# Fitting a minibinder to a DnaB-like domain

Let's begin with a phenylalanine. It sits near the end of the target chain, and both helices of our 68-residue minibinder gather around its ring. The target is a DNA helicase DnaB-like N-terminal domain-containing protein from a Gammaproteobacteria bacterium.

Here is the target sequence: MPNSNVEAEQAVLGSLLLSREKYPEVDAVLSSSDFESEVHKEIYECIKSIADKGKPIDHITVSKQLDRNNALQRVGGLDYLKELQEIPVSALAADSYANLVKDQSLTEILEEFYSN

And here is the starting binder: LSEIQKEILAINRETMETLVEIYAILYEIAAIYKEAGRKEDEIAANKKIKQVKNLMRELVKLKKEVEQ

The predicted pose of the binder on its target:
């Protein structure tokens, strides 16, 4: 099974692809720096760019933007974006998933600072 | 490590300890606003939490630069 950090990150991204109305709640809690996966950072930054322009957020708009940035294949293609949409049971829980990513990123920061 | 490097690392650690305390306070404030149903205040507290985390990341970077 994927580790819980990656799974929570996938659930956040999937929730946003299913329901753009959840973006303000997620953005209030997270920045791209909070994602551990580089692929997920790129996807989140793409979603943020689209949302800030007031455009629809779905696997089609995100894939086109990633393609324009020459990043689509790097993140796993349209297939991965579709796969992300299947992960959350409900987009209504997007804030809960975002809080998991938020709390996990703090743990990572402190582990990095205090480890040696 | 030089004495100057040791002093920088000590100040860096003290600063991180302060940021952890601030984070804990903001976390509780955000939770209080959430429980009270004050959504805009909760959002503002969460934005401050994001700012504190960014400062913590800068301290991690400085520690690495000093320790090489």
């Amino acid at each position: 099974m994927p580790n819980s950090n990656v799974e929570a990150e996938q659930a956040v991204l999937g929730s946003l692809l299913l329901s753009r109305e959840k973006y303000p709640e997620v953005d209030a809690v997270l920045s791209s720096s909070d994602f551990e996966s580089e692929v997920h950072k790129e996807i989140y930054e793409c979603i943020k760019s689209i949302a800030d322009k007031g455009k629809p957020i779905d696997h089609i708009t995100v894939s086109k933007q990633l393609d324009r940035n020459n990043a689509l294949q790097r993140v796993g293609g349209l297939d991965y974006l579709k796969e992300l949409q299947e992960i959350p049971v409900s987009a209504l829980a997007a804030d809960s998933y975002a809080n998991l990513v938020k709390d996990q990123s703090l743990t990572e920061i402190l582990e990095e600072f205090y480890s040696n | 490590l030089s004495e100057i490097q040791k002093e920088i690392l000590a100040i860096n650690r003290e600063t991180m300890e302060t940021l952890v305390e601030i984070y804990a306070i903001l976390y509780e404030i955000a939770a209080i606003y959430k429980e009270a149903g004050r959504k805009e205040d909760e959002i503002a507290a969460n934005k401050k939490i994001k700012q504190v985390k960014n400062l913590m990341r800068e301290l991690v970077k400085l520690k690495k630069e000093v320790e090489q």

Every structure and binding effect we discuss is computed, not measured.

That phenylalanine is target F113, part of a hydrophobic strip with L106, I109, L110 and Y114. Nearby, target D27 through D34 and K102 offer a more polar surface. Mutations are always in the binder, and each variant builds on the current lead, initially the starting design.

## Variant 1

We start with R13->K + Y23->L + N46->R + L59->V. The original residues touch target Y114, L106, V29 and F113, respectively.

Relative to the current lead, this set is predicted to be strongly detrimental to binding. The pose shifts. Binder L23 and V59 keep hydrophobic partners, but K13 only grazes the target and R46 has no lasting contact. Loosening at both ends may explain the loss.

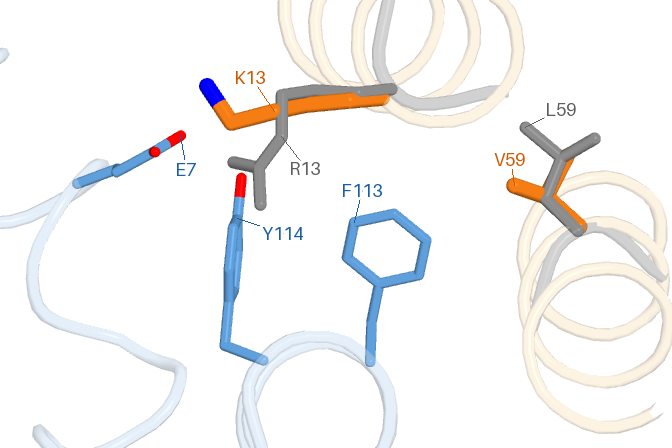
R13->K and L59->V near target F113 and Y114, with the old binder laid onto the new pose, old side chains gray, new ones orange and target residues blue. Throughout, dashed lines are the polar contacts of just the one model drawn; a bond that most other predictions lack is treated as absent in the text.

## Variant 2

Now take E17->K + Y23->H + K53->Y + K63->R. Binder K53 forms a salt bridge with target D34 and hydrogen bonds to S105 and the K102 backbone. Binder E17 skims target Y114, while Y23 and K63 meet target L106 and F113.

If these mutations are made, binding is expected to be far poorer. No reliable pose emerges, so contacts cannot tell us why.

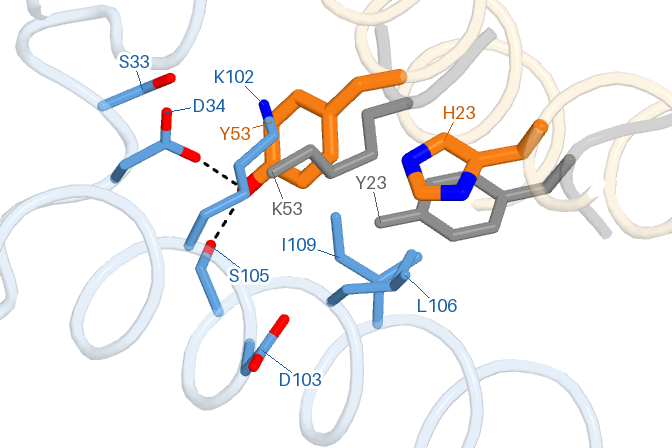
K53->Y and Y23->H beside target D34, K102, S105 and L106.

## Variant 3

Consider Y23->E + L59->D + K63->R. The tyrosine rests on target L106. The leucine and lysine touch target F113, the lysine also bonding to its backbone.

The prediction flags a possible large affinity loss. The binder's placement is uncertain, but putting carboxylates against hydrophobic side chains plausibly costs them water without offering a polar partner.

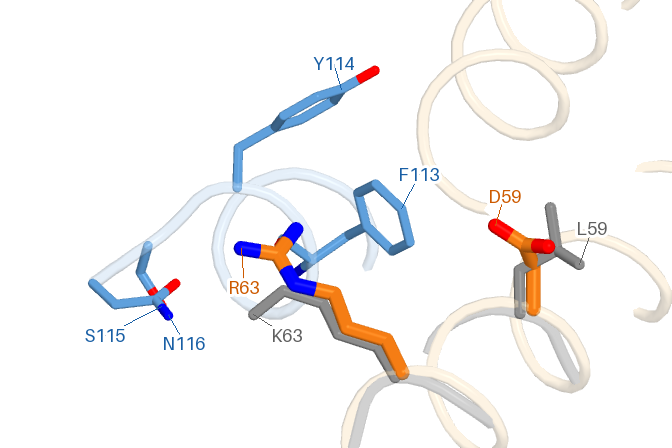
K63->R and L59->D near target F113 and S115, with the variant laid onto the earlier pose.

## Variant 4

Next comes Y23->R + R57->Y + V60->R. Binder Y23 touches target L106, and V60 touches target E112 and F113. Binder R57 pairs with target D34, bonds to the S33 backbone and lies against I109.

The trio is predicted to be very harmful to binding. We have no trustworthy pose, though removing a salt bridge and adding charge along the hydrophobic strip could both hurt.

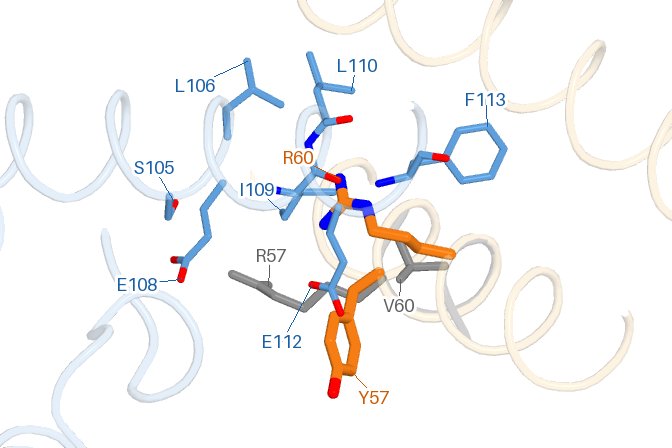
R57->Y and V60->R near target I109, E112 and F113, overlaid on the earlier pose.

## Variant 5

What about R13->K + Y23->L + K50->N? The arginine and tyrosine touch target Y114 and L106, while the lysine hydrogen bonds to the backbone of target D27 and L30.

With these changes, modelled binding is much poorer. Binder L23 still meets target L106, but K13 and N50 make only glancing contact, and binder K53 loses its bond to target S105. The shorter side chains may lack the reach in this setting.

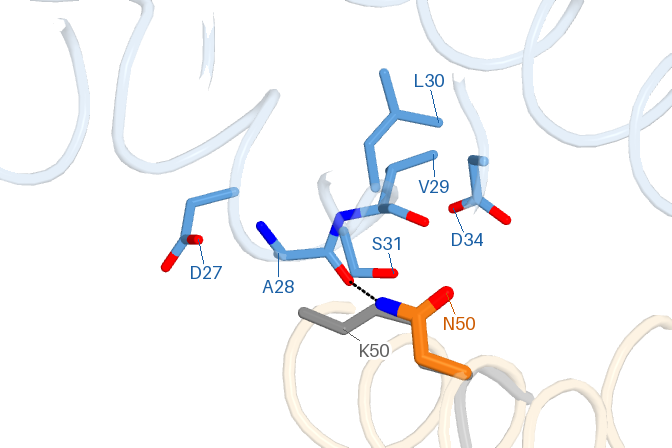
K50->N beside target D27, V29, L30 and S31.

## Variant 6

Here we have N12->M + K50->W + M56->F. Binder N12 touches target F113, K50 bonds to the target backbone at D27 and L30, and M56 rests against target L106.

The computed flag is a possible steep drop in affinity, with no dependable pose. All the replacements are bulkier, so crowding is a reasonable guess.

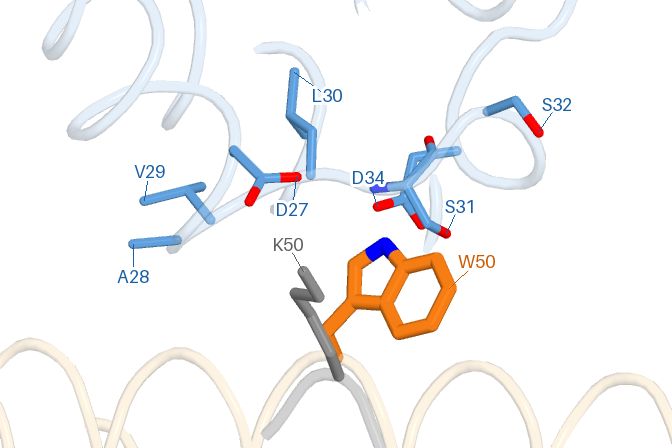
K50->W near target D27, L30 and D34, overlaid on the earlier pose.

## Variant 7

Turn to V20->Q + N54->Q. The valine just brushes target L110, and the asparagine has no regular partner.

Relative to the current lead, the pair is predicted to benefit binding. Binder Q20 settles against target L110 and hydrogen bonds to Y114, while binder Y27 gains a bond to target D103. Glutamine seems suited to this edge of the strip, offering methylenes to the leucine and an amide to the tyrosine. Binder Q54 stays unengaged, although we cannot separate the mutations' effects. Both carry forward.

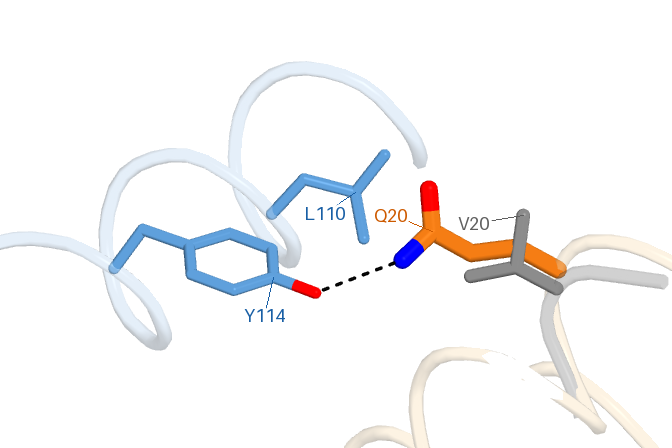
V20->Q beside target L110 and Y114.

## Variant 8

Now consider R13->I + Q20->W + K47->Y + L59->F. Binder R13 and Q20 engage target Y114, with Q20 also on target L110. Binder K47 grazes target A28, and L59 touches target F113.

If we make these, binding is expected to be far weaker. Binder Y47 gains a bond to target D27 and I13 reaches target F113, but W20 loses the glutamine's contacts and F59 scarcely meets the target. Perhaps these large rings fit the strip poorly.

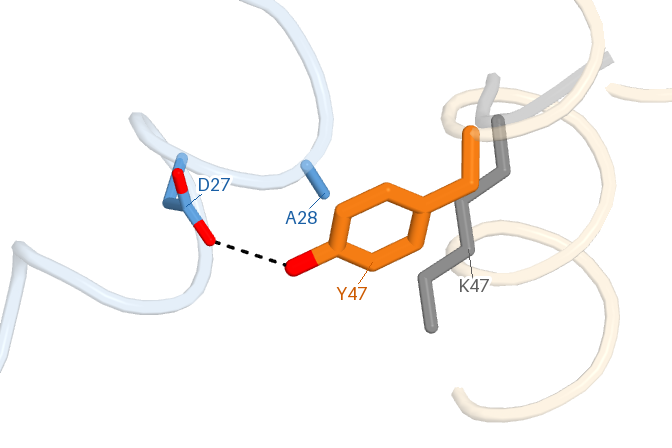
K47->Y beside target D27 and A28.

## Variant 9

Take Y27->F + I29->L + Y33->L + N46->R. Binder Y27 touches target K102 and hydrogen bonds to D103. Binder N46 lightly brushes the target, while binder I29 and Y33 have no stable contact with it.

This set is flagged for a possible large loss of predicted affinity. Lacking the hydroxyl, binder F27 drops the hydrogen bond. Binder R46 meets target A28, but binder I43 lets go of it. The mutations outside the interface might also disturb the binder's fold.

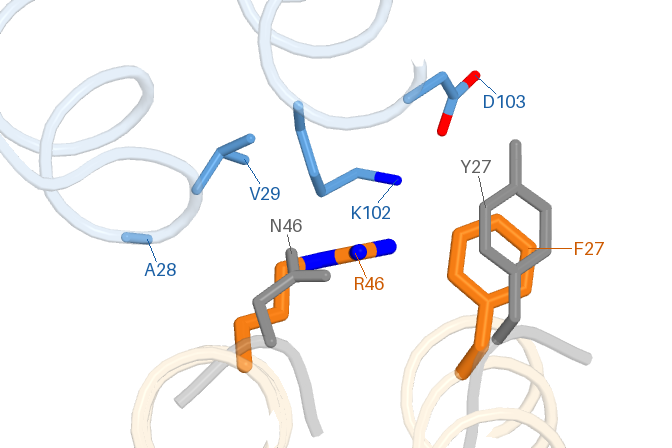
N46->R and Y27->F near target A28, V29, K102 and D103.

## Variant 10

Let's look at R13->K + K50->N by themselves. The arginine leans on target Y114. The lysine bonds to the target D27 backbone and lies along V29 and L30.

Against the current lead, this pair is predicted to be detrimental to binding. Both new side chains only skim the target, and the bond to target S105 passes from binder K53 to R57. The likely cost is the contacts that the longer side chains supplied.

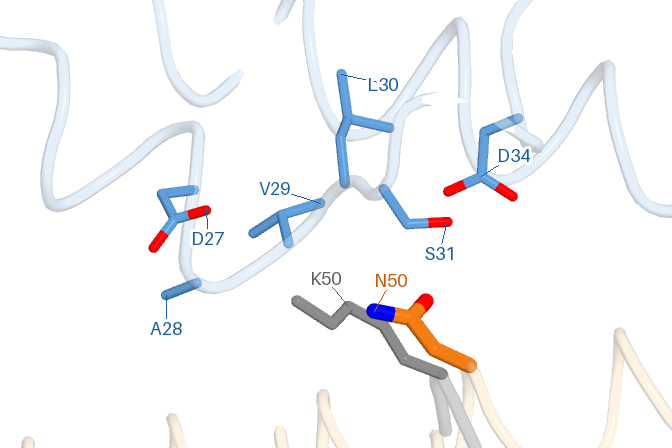
K50->N near target D27, L30, S31 and D34.

## Variant 11

Next is E17->R + K53->E + R57->K. Binder E17 grazes target Y114, and binder K53 and R57 both form salt bridges with target D34.

Make these changes and computed binding is poorer. Binder K57 keeps its bridge, and R17 remains peripheral. Binder E53 pairs with target K102 but sits close to the negative D34, while binder Y27 loses target D103. Repulsion may outweigh the new pairing.

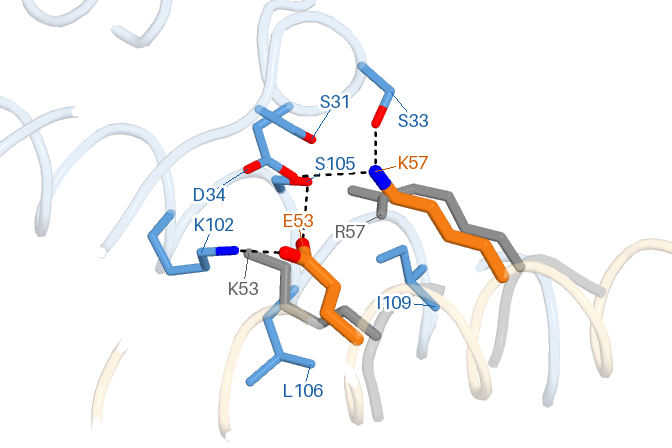
K53->E and R57->K beside target S33, D34, K102 and S105.

## Variant 12

Now try R13->K + A24->S + K50->N + K53->S. Binder R13 touches target Y114, and A24 has no steady partner. Binder K50 bonds to the target D27 backbone, and K53 engages target D34, K102, S105 and I109.

The prediction flags a possible affinity gain, and all four mutations enter the current lead. Binder N50 now hydrogen bonds to target S31 and K102, and S53 also bonds to target K102. Binder Q54 and R57 gain bonds to target S33 and S105, respectively.

Compare variant 10: the only additions are the serines, so together they reverse the outcome. Shrinking binder residue 53 plausibly clears bulk and positive charge away from target K102, letting the asparagine engage it.

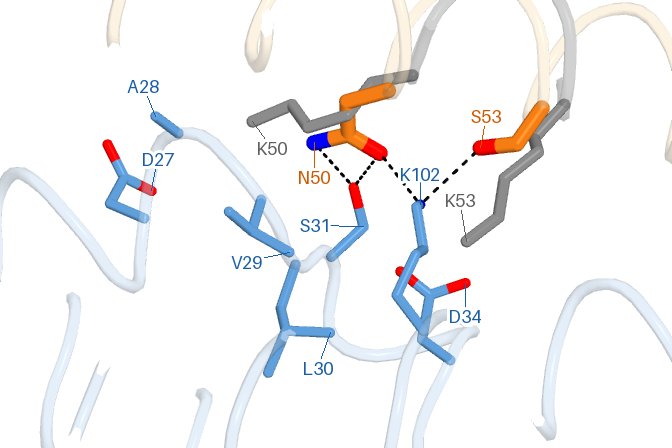
K50->N and K53->S beside target S31, D34 and K102.

## Variant 13

Consider R38->K + D41->E, in the binder's loop and second helix. Neither original residue holds a contact with the target.

The pair is predicted to be roughly neutral for binding, and we keep the current lead. The replacements stay unengaged, though binder K13 settles against target F113. Conserving charge outside the interface probably changes little.

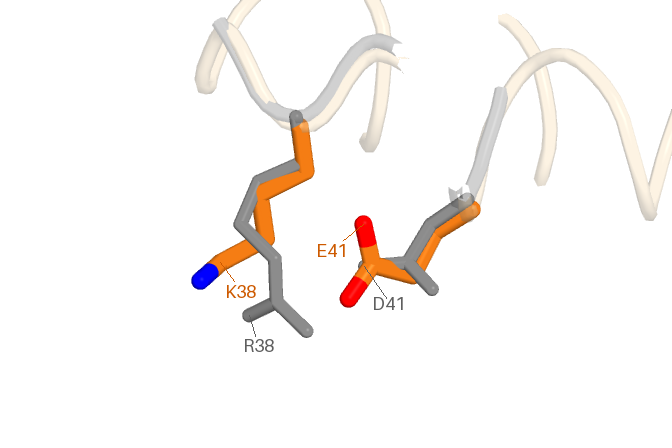
R38->K and D41->E, with no target residue near enough to draw.

## Variant 14

Here is I4->E + Y23->V + L59->A. Binder I4 lies outside the interface, Y23 rests on target L106, and L59 now only grazes target F113.

If these are made, binding is expected to be better, and all three carry forward. Binder E4 stays unengaged and V23 hardly reaches target L106, but A59 sits against target F113. Binder Y27 picks up target L106, and M56 adds target I109 and L110. Smaller side chains may let their neighbours settle onto the strip, though no single mutation can claim the credit.

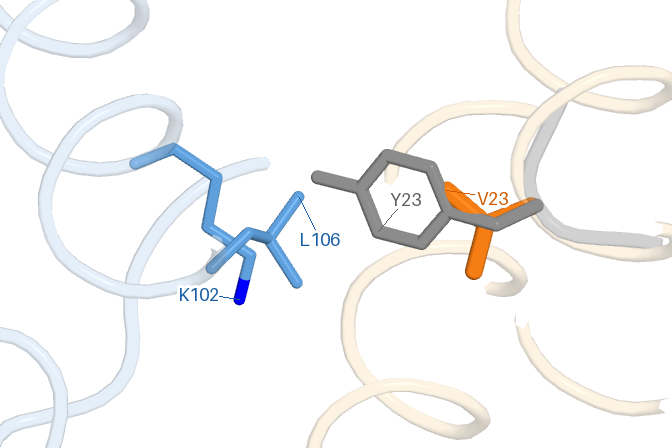
Y23->V beside target K102 and L106.

## Variant 15

Take E17->Q + N46->G + I49->V + K63->Q. Binder E17 and I49 brush target Y114 and K102. Binder N46 rests on target A28 and V29, and K63 bonds to the backbone of target F113 and S115.

The flag here is a possible loss of modelled affinity. Binder Q63 still touches target F113 but loses the backbone bonds, and the other replacements make little or no contact. Lysine probably suits the exposed carbonyls where the target helix ends, and glycine may also loosen the binder's helix.

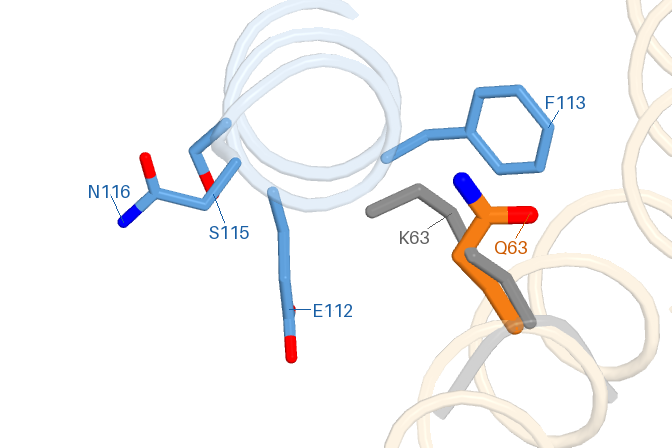
K63->Q beside target E112, F113 and S115.

## Variant 16

Now for K13->R + Q20->I + V23->W + N50->K. Binder K13 touches target F113, Q20 bonds to target Y114, and V23 skims target L106. Binder N50 bonds to target L30, S31 and K102.

Relative to the current lead, these are predicted to weaken binding. Binder R13 and W23 meet target Y114 and L106, and K50 pairs with target D27. But the isoleucine side chain cannot hydrogen bond, and binder positions 50 and 53 both lose target K102. The new contacts apparently fail to repay those losses.

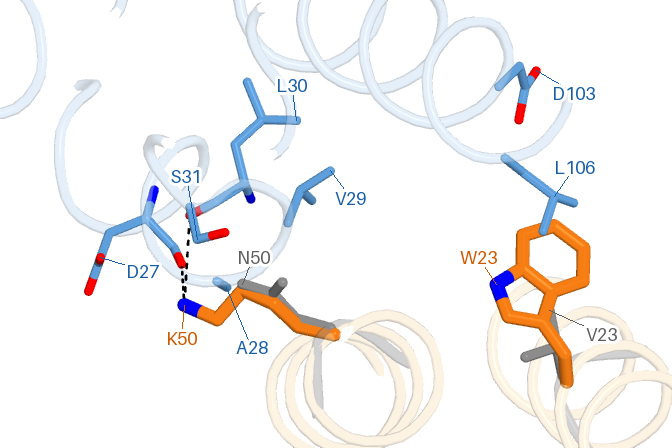
N50->K and V23->W near target D27, L30 and L106.

## Variant 17

Consider M16->Y + N50->E. The methionine nestles among target L110, F113 and Y114, and the asparagine links target L30, S31 and K102.

With this pair, binding is expected to be far poorer. Binder E50 forms a salt bridge with target K102 but approaches D34, recalling the acid in variant 11. Binder Y16 bonds to the target L110 backbone, while binder Q20 and M56 lose that leucine. Repulsion and crowding could both contribute.

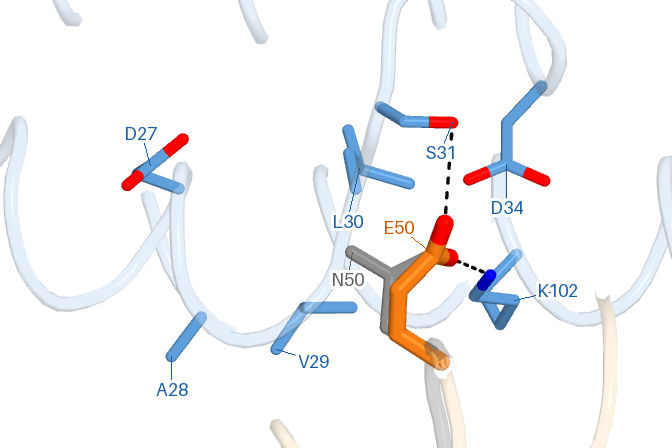
N50->E beside target S31, D34 and K102.

## Variant 18

Take N50->F + K63->P. The asparagine bonds to target L30, S31 and K102, and the lysine to the backbone of target F113 and S115.

The prediction flags a possible major affinity loss. Without a credible pose we can only reason from chemistry: neither new side chain can supply those bonds, and proline tends to break helices.

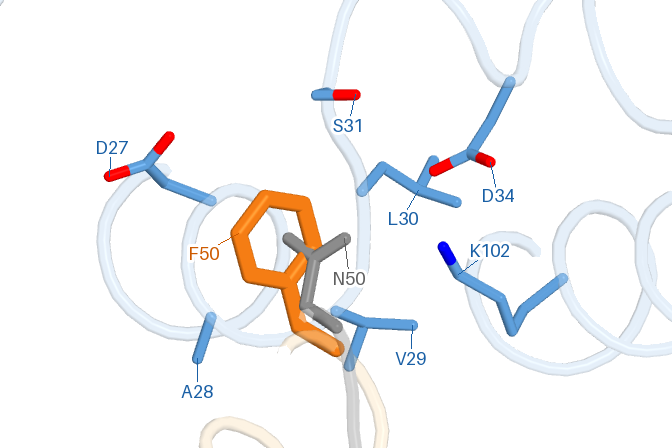
N50->F near target L30, S31, D34 and K102.

## What this target wants

The best design overall is variant 14, with a confidently modelled interface and far better predicted binding than the start. It carries I4->E + R13->K + V20->Q + Y23->V + A24->S + K50->N + K53->S + N54->Q + L59->A.

Its sequence is: LSEEQKEILAINKETMETLQEIVSILYEIAAIYKEAGRKEDEIAANKKINQVSQLMREAVKLKKEVEQ

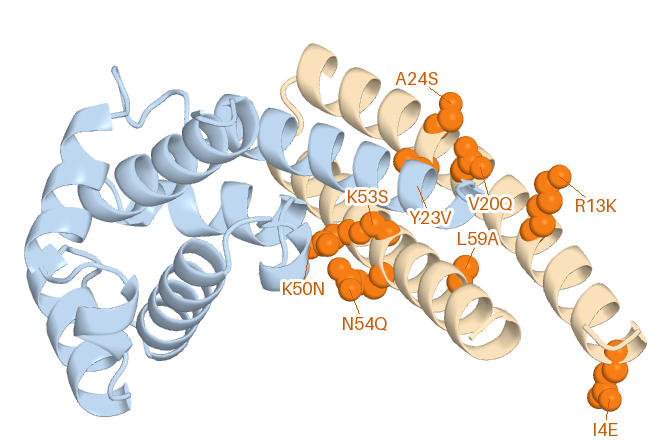
The whole final complex, with the target pale blue, the binder pale orange and side chains that differ from the start as orange spheres.

Along the target's strip from L106 to Y114, the predictions favor flexible methionines at binder positions 16 and 56, tyrosine at 27, and compact nonpolar residues at 23, 59 and 60. Glutamine at binder position 20 serves both target L110 and Y114.

On the polar surface, they favor small neutral hydrogen bonders, binder N50 together with S53, facing target K102. They retain positive charge where it has a partner: binder R57 at target D34, K63 at the target F113 and S115 backbone, and K64 at target E112.

They disfavor variants that put acids near target D34, add charges or bulky rings against the strip, or place glycine or proline in the binder's second helix. Because these mutations come in groups, treat each preference as an inference that depends on its neighbours.